Substitutions in an antibody Fv against an ArsR/SmtB family transcription factor

The target is an ArsR/SmtB family transcription factor from Pseudomonadota, or possibly one domain of it.

Target sequence: MENEDAISALGALAQGTRLDTFRLLVRHEPDGLAAGDIVRQLDVPQNTLSAHLGILARAGLVRSARHSRSIIYRVDLDGLRALTLF

Starting Fv, numbered sequentially along each chain: VH: EVQLQQSGPGLVKPSQTLSLTCAISGDSISNDDYAWNWIRQSPSRGLEWLGRTFFKKKWLNDYAVSVKSRITINPDTSKNQFSLQLNSVTPEDTAVYYCARIYWGDDDDDDDDDEDVWGQGTMVTVSS VL: QAVVTQPASVSGSPGQSITISCTGTSSNDAEMDFVSWYQQHPGKAPKLIIYEVSKRPSGISYRFSGSKSGNTASLTISGLQAEDEANYYCSSQYLVMSFGGGTKVTVL

A model of the two together, with the target as the first chain:
Amino acid sequence: MENEDAISALGALAQGTRLDTFRLLVRHEPDGLAAGDIVRQLDVPQNTLSAHLGILARAGLVRSARHSRSIIYRVDLDGLRALTLF
Amino acid sequence: EVQLQQSGPGLVKPSQTLSLTCAISGDSISNDDYAWNWIRQSPSRGLEWLGRTFFKKKWLNDYAVSVKSRITINPDTSKNQFSLQLNSVTPEDTAVYYCARIYWGDDDDDDDDDEDVWGQGTMVTVSS
Amino acid sequence: QAVVTQPASVSGSPGQSITISCTGTSSNDAEMDFVSWYQQHPGKAPKLIIYEVSKRPSGISYRFSGSKSGNTASLTISGLQAEDEANYYCSSQYLVMSFGGGTKVTVL
Repeated sequence: MENEDAISALGALAQGTRLDTFRLLVRHEPDGLAAGDIVRQLDVPQNTLSAHLGILARAGLVRSARHSRSIIYRVDLDGLRALTLF
Repeated sequence: EVQLQQSGPGLVKPSQTLSLTCAISGDSISNDDYAWNWIRQSPSRGLEWLGRTFFKKKWLNDYAVSVKSRITINPDTSKNQFSLQLNSVTPEDTAVYYCARIYWGDDDDDDDDDEDVWGQGTMVTVSS
Repeated sequence: QAVVTQPASVSGSPGQSITISCTGTSSNDAEMDFVSWYQQHPGKAPKLIIYEVSKRPSGISYRFSGSKSGNTASLTISGLQAEDEANYYCSSQYLVMSFGGGTKVTVL
């Protein structure tokens, strides 16, 4: 992991909602959660959570998979391992 | 054939509650492949999604942020219908209100019909 | 605010093809994977013509097609006919439904 990648990942976690989202997804490994379920559990506005999930995904901390009309988010274990070994 | 029939008053005074009902024929409101939506349309703001109710192990609701503090959408399984309540209305709530059944299933097999079914629309005017 | 934006109007001559754009304004690219297109004639409810970017519901003419490049979805109407004159709305249907401002199509 390059320094720039580590800074991006740490920056993505340096916000309360994004940290809460990440920790929630850790607790739901290996199944993950649908984006709508994350919105409901964290009780945050839908637009706000959608933007935060995008930031976490671009930083390599979460990944998503489409399942019909749902998008399931999980921790990106490769990204997390790379960050912890940095 | 699935049909949605709307009912409710077309004139509401400011500060009162707007109440509309959408009756379903040809399908069950408990069909968990679908969500039951309210959408409104005005010349100034165009089409605006208000919220939905749907069944996923229990009845759930999603509401648009702009109306979340004032809106309630309730299923009525015994009458096979769902309702809209919008509290504390102002003239800015004047619009044509639609109910709609929209696909919400978890099945990856998309050969099911994803067609929307919309009600006929109800013009609601908020005025003194 | 609106997640998607559209041009206010597009026109074409009978038999031509026209394209209507729908550009996402959200920072989450996944929102543009669930774009639908609606046609609305005056006095009628919106009618779904394209869902999931490019899929046509049963009964919708092959003259209507949808595509996406980056954050921009497109509706193409080929073989333009007089009855295609209507308002067209794109909708991002990811977590919530959000609608573009609509595009008035005029057949010249």

All structures and outcomes here are predicted rather than measured, so real binding may differ.

The first design changes heavy Leu60 to Tyr and light Tyr94 to Val. Leu60, in CDR-H2, rests against target Arg40, while Tyr94, in CDR-L3, lies on target Ala35, Ser50 and Ile71 and hydrogen-bonds to Tyr73. The pair is predicted to be damaging, so the starting Fv remains the reference, the best design so far. No reliable binding mode emerges. Valine lacks tyrosine's reach and hydroxyl, but either substitution could be responsible.

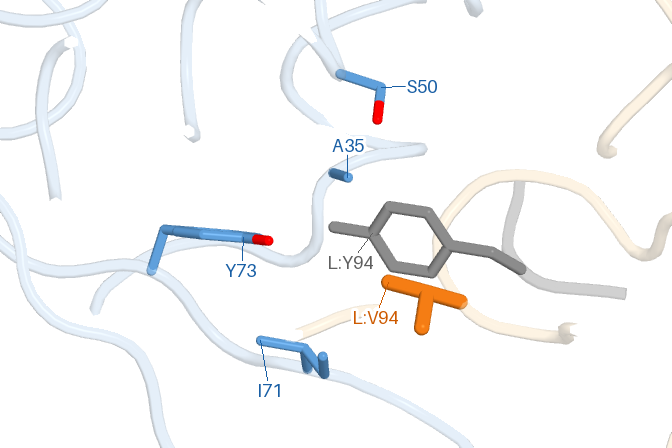
Light Tyr94 to Val near target Ala35, Ser50, Ile71 and Tyr73, with the old side chain gray, the new one orange and target residues blue. Dashes in these pictures mark polar contacts in a single prediction; the text counts only contacts that most of the models share.

Heavy Phe54, which grazes target Arg40, goes to Gly, together with heavy Asp107 to Gln in CDR-H3, where the backbone hydrogen-bonds to target Ser68. The prediction is that this is damaging, and both are dropped. The complex is too uncertain for its contacts to explain why.

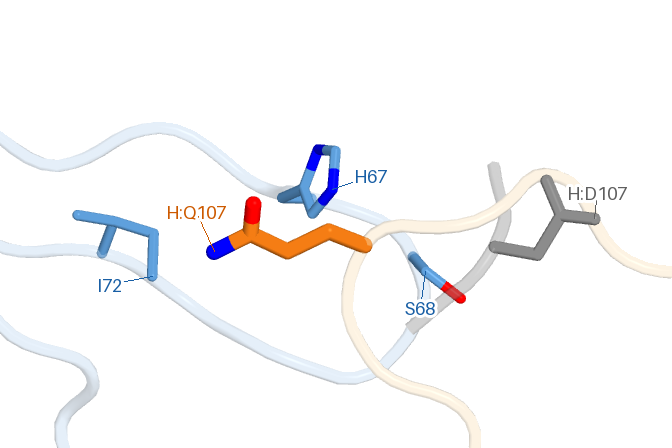
Heavy Asp107 to Gln, overlaid on the reference's pose, with target His67, Ser68 and Ile72.

Light Phe34 to Val alters a CDR-L1 residue that sits against target Arg66, Arg69 and Ile71. It is predicted to be advantageous and enters the reference. Valine keeps these contacts and light Glu52 now meets target Ser68, although heavy Tyr103 loses a backbone hydrogen bond to target Arg69. A smaller hydrophobic group probably fits this loop and strand more easily.

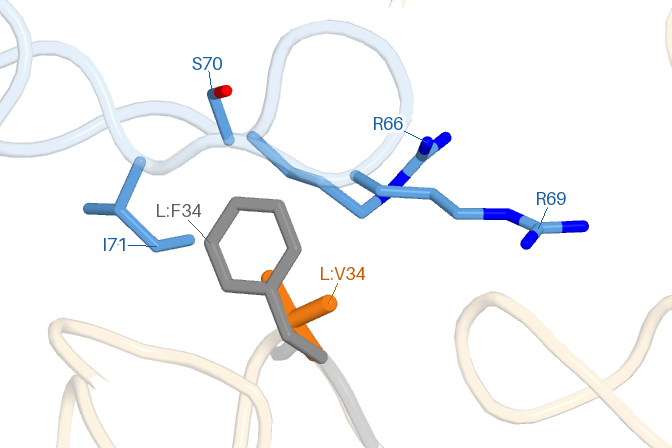
Light Phe34 to Val, with the old binder overlaid on the new pose, beside target Arg66, Arg69, Ser70 and Ile71.

The next design combines heavy Trp104 to Asp with light Leu95 to Ala. Trp104 has no consistent partner, and Leu95 touches target Ala35, Val39 and Gln46. Together they are predicted to be advantageous, and both are kept. Asp104 only brushes target Ser70, while Ala95 retains Ala35 and Gln46. Less bulk may let the loops settle, though neither substitution is tested alone.

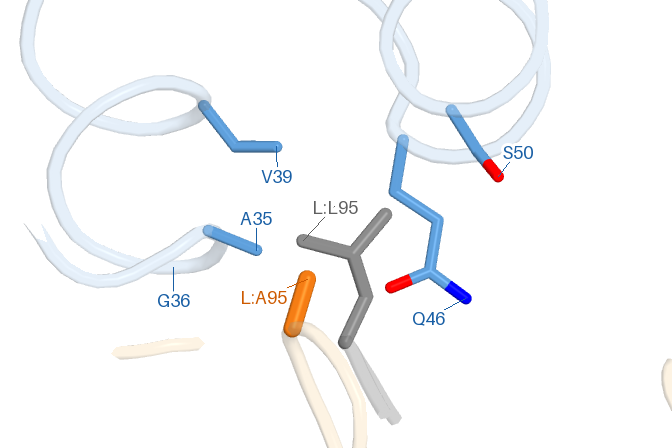
Light Leu95 to Ala among target Ala35, Gly36, Val39, Gln46 and Ser50.

In CDR-L1, light Glu31 goes to Val and light Asp33 to Glu. Glu31 hydrogen-bonds to target Ser50, and the Asp33 backbone to target Arg66. This pair is expected to be advantageous and becomes part of the reference. Val31 scarcely reaches Ser50, Glu33 leans on target Ile71, and light Ala95 and Ser98 gain hydrogen bonds to target Gln46. The benefit may come from this rearrangement, which cannot be assigned to either substitution.

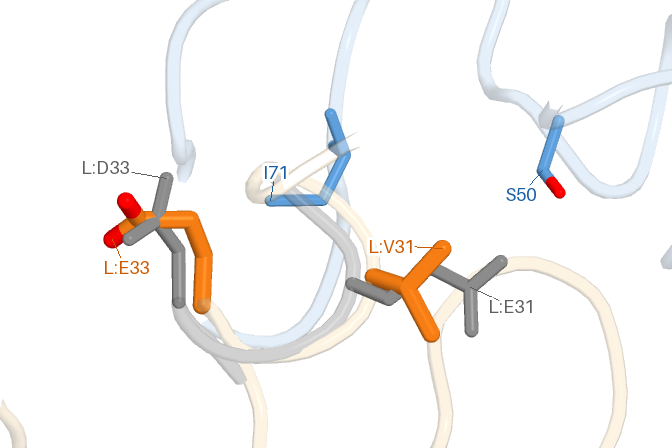
Light Glu31 to Val and Asp33 to Glu, with target Ser50 and Ile71.

Light Val31, at the edge of target Ser50, is then changed to Tyr. The predicted effect is severely damaging, so valine stays. The ring lies on target Gln46 and Ser50 and hydrogen-bonds to Asn47, but light Ser98 loses its bond to Gln46. The large ring may disturb the neighboring CDR-L3.

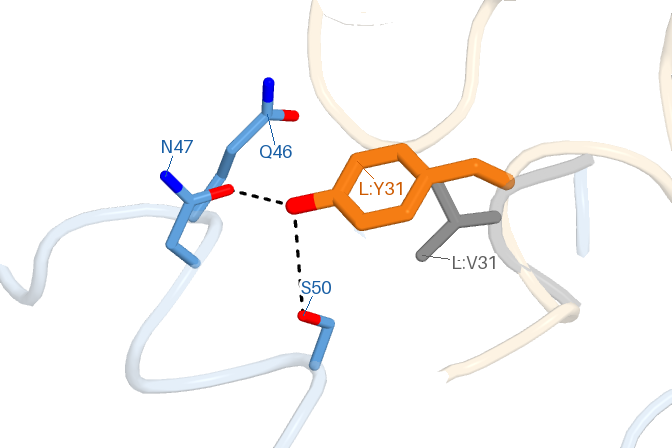
Light Val31 to Tyr beside target Gln46, Asn47 and Ser50.

Light Val34 to Leu revisits the contact with target Arg66, Arg69 and Ile71. It is predicted to be tolerated, with no clear gain, and the reference keeps valine. Leucine holds the same partners and adds target Ser70, suggesting room for a somewhat longer aliphatic side chain.

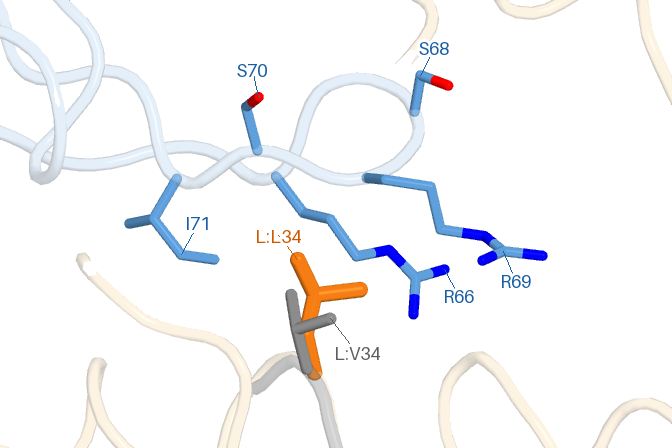
Light Val34 to Leu with target Arg66, Ser68, Arg69, Ser70 and Ile71.

Heavy Asp108 to Asn is paired with light Asn28 to Thr. Asp108 skims target His67 and Ser68. Asn28 lies against target Ser50 and Gly54, hydrogen-bonding to the Ser50 backbone and to Tyr73. This design is predicted to be highly damaging and is set aside. Asn108 settles on His67, but Thr28 has no lasting contact. Loss of the asparagine amide is the likelier cause, though it is not isolated.

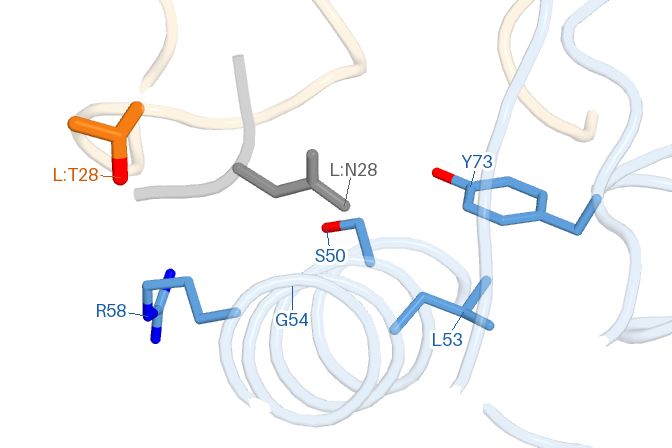
Light Asn28 to Thr near target Ser50, Leu53, Gly54, Arg58 and Tyr73.

Another design takes heavy Asp112 to Arg and light Tyr94 to Arg. Asp112 has no regular partner, whereas Tyr94 now contacts target Ala35, Gln46, Ser50, Ile71 and Tyr73. A strongly damaging effect is predicted, leaving the reference unchanged. No dependable pose is found. Added positive charge may suit this arginine-rich surface poorly, and losing the ring could also contribute.

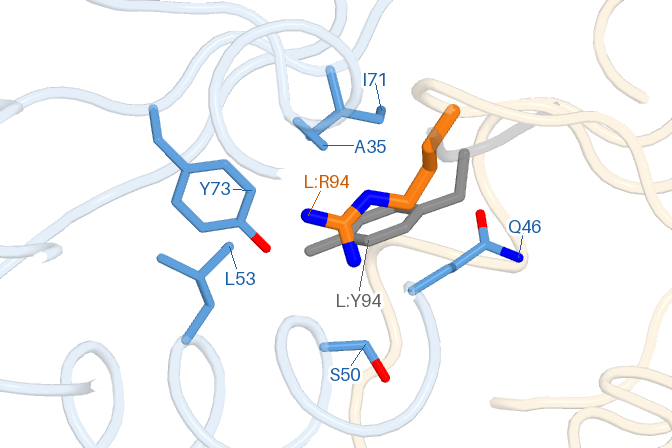
Light Tyr94 to Arg, overlaid on the reference's pose, with target Ala35, Gln46, Ser50, Leu53, Ile71 and Tyr73.

Heavy Leu60 to Asp, at target Arg40, comes with light Tyr94 to Met, which replaces the ring bonded to target Tyr73. The combination is predicted to be damaging and is not kept. Asp60 forms a salt bridge with Arg40, while Met94 retains target Ala35, Gln46 and Ser50 but loses Ile71 and Tyr73. That loss plausibly outweighs the new charge pair.

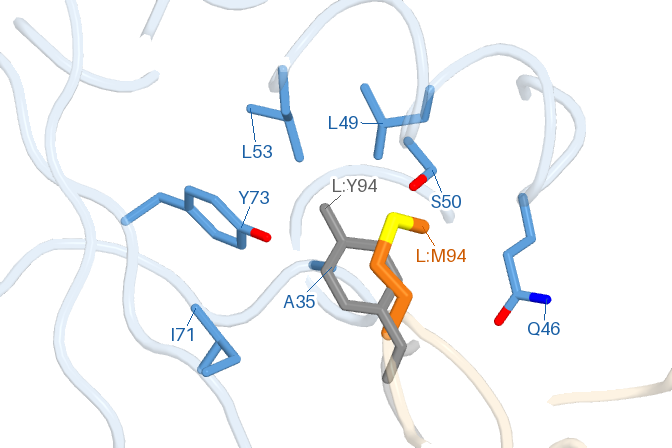
Light Tyr94 to Met with target Ala35, Gln46, Leu49, Ser50, Leu53, Ile71 and Tyr73.

In CDR-L3, light Val96 and Met97 each go to Leu. The Val96 backbone hydrogen-bonds to target Gln46, and Met97 makes no sustained contact. Predicted to be advantageous, the pair joins the reference. Leu96 keeps the bond and adds packing against target Val39 and Gln46, while heavy Asp116 gains a salt bridge to target Arg69. Leucine's longer reach at 96 may help, though Leu97, still without a partner, could act indirectly.

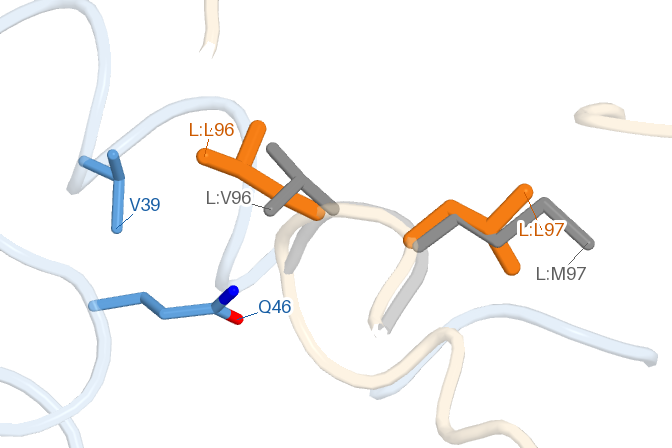
Light Val96 to Leu and Met97 to Leu, with target Val39 and Gln46.

Light Ala95 to Glu changes a residue that now touches only target Ala35. This is predicted to be severely damaging, and alanine is retained. Glutamate reaches target Val39 and hydrogen-bonds to the backbone of Asn47, Leu49 and Ser50, while light Ala2 and Glu52 lose their bonds to target Asn47 and Ser68. The cost of burying a charge and shifting the interface probably exceeds the gain.

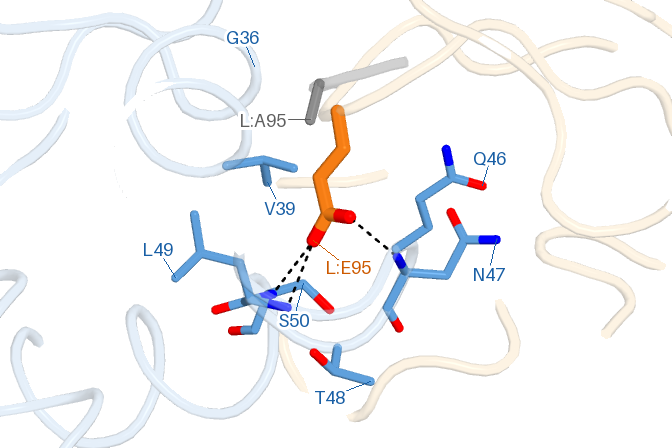
Light Ala95 to Glu among target Gly36, Val39, Gln46, Asn47, Thr48, Leu49 and Ser50.

Heavy Phe55 to Tyr, at a position without a steady partner, accompanies heavy Leu60 to Gln at target Arg40. The prediction is that they are tolerated without benefit, so the reference stands. Tyr55 stays out of contact, and Gln60 both lies against Arg40 and hydrogen-bonds to it. Losing the salt bridge between heavy Lys56 and target Asp37 may offset this.

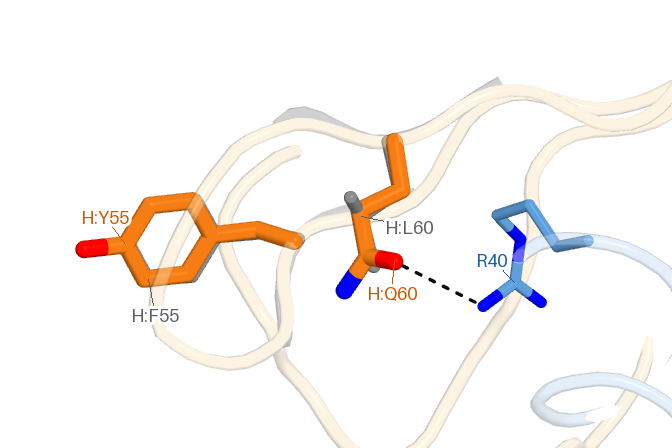
Heavy Leu60 to Gln and Phe55 to Tyr, with target Arg40.

Heavy Arg52 to Pro is combined with light Glu52 to Gln. Arg52 sits near the like charge of target Arg40. Glu52, in CDR-L2, forms a salt bridge with target Arg66, hydrogen-bonds to Ser68 and touches Arg69. The design is predicted to be damaging, and neither substitution is adopted. Pro52 makes no stable contact, and Gln52 hydrogen-bonds to Arg66 and Ser68 but cannot form the salt bridge. The lost charge or strain from proline could be responsible.

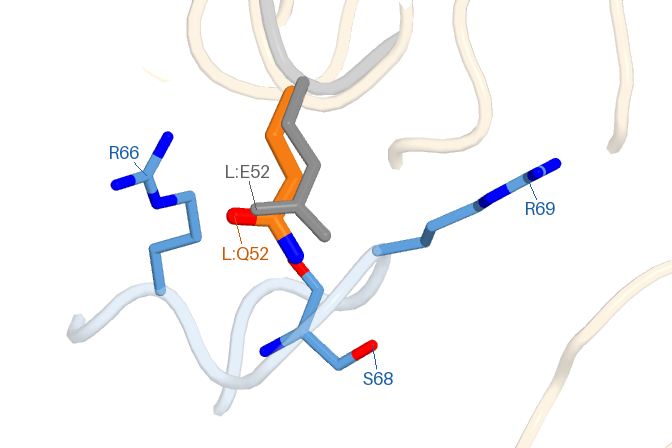
Light Glu52 to Gln beside target Arg66, Ser68 and Arg69.

Heavy Leu60 to Trp, at target Arg40, is tried with light Val34 to Phe, at target Arg66, Arg69 and Ile71. The pair is expected to be highly damaging and is discarded. Trp60 still meets Arg40 and Phe34 spreads onto target Ser68 and Ser70, but heavy Lys56 and Asp116 lose their salt bridges to target Asp37 and Arg69. Crowding at 34 fits the earlier comparison with valine, although tryptophan may contribute.

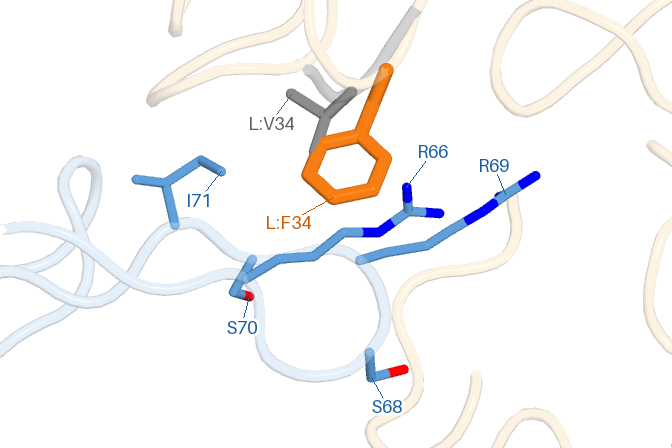
Light Val34 to Phe with target Arg66, Ser68, Arg69, Ser70 and Ile71.

The best design overall carries heavy Asp104 and light Val31, Glu33, Val34, Ala95, Leu96 and Leu97. It is predicted to be far better than the starting Fv, and its interface is modelled with confidence.

Its sequence: VH: EVQLQQSGPGLVKPSQTLSLTCAISGDSISNDDYAWNWIRQSPSRGLEWLGRTFFKKKWLNDYAVSVKSRITINPDTSKNQFSLQLNSVTPEDTAVYYCARIYDGDDDDDDDDDEDVWGQGTMVTVSS VL: QAVVTQPASVSGSPGQSITISCTGTSSNDAVMEVVSWYQQHPGKAPKLIIYEVSKRPSGISYRFSGSKSGNTASLTISGLQAEDEANYYCSSQYALLSFGGGTKVTVL

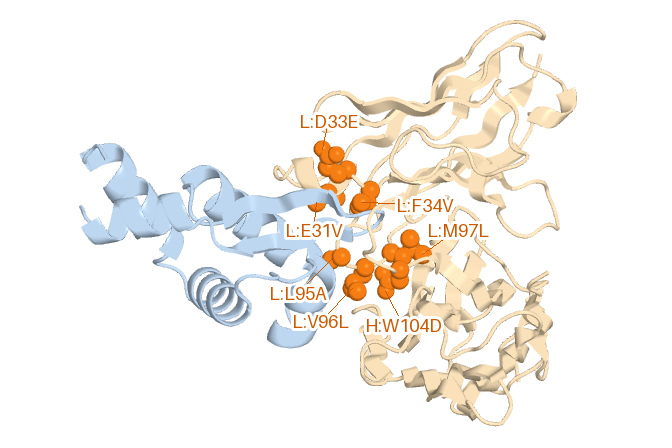
The whole final complex, with the target pale blue, the binder pale orange and side chains that differ from the start as orange spheres.

Against this target, the predictions favor tyrosine at light 94 and asparagine at light 28, which meet target Ser50 and hydrogen-bond to Tyr73, although both were only replaced in pairs. They favor a modest aliphatic residue at light 34 against target Arg66, Arg69 and Ile71, small uncharged residues at light 31 and 95, and probably leucine at light 96 against target Val39 and Gln46. Acidic residues at light 52, heavy 116 and heavy 62 pair with target Arg66, Arg69 and Arg40 respectively, and heavy Lys56 pairs with target Asp37. Heavy 60 appears to accept leucine or glutamine. The predictions argue against tyrosine at light 31, phenylalanine at light 34 and glutamate at light 95, even though these bring extra contacts.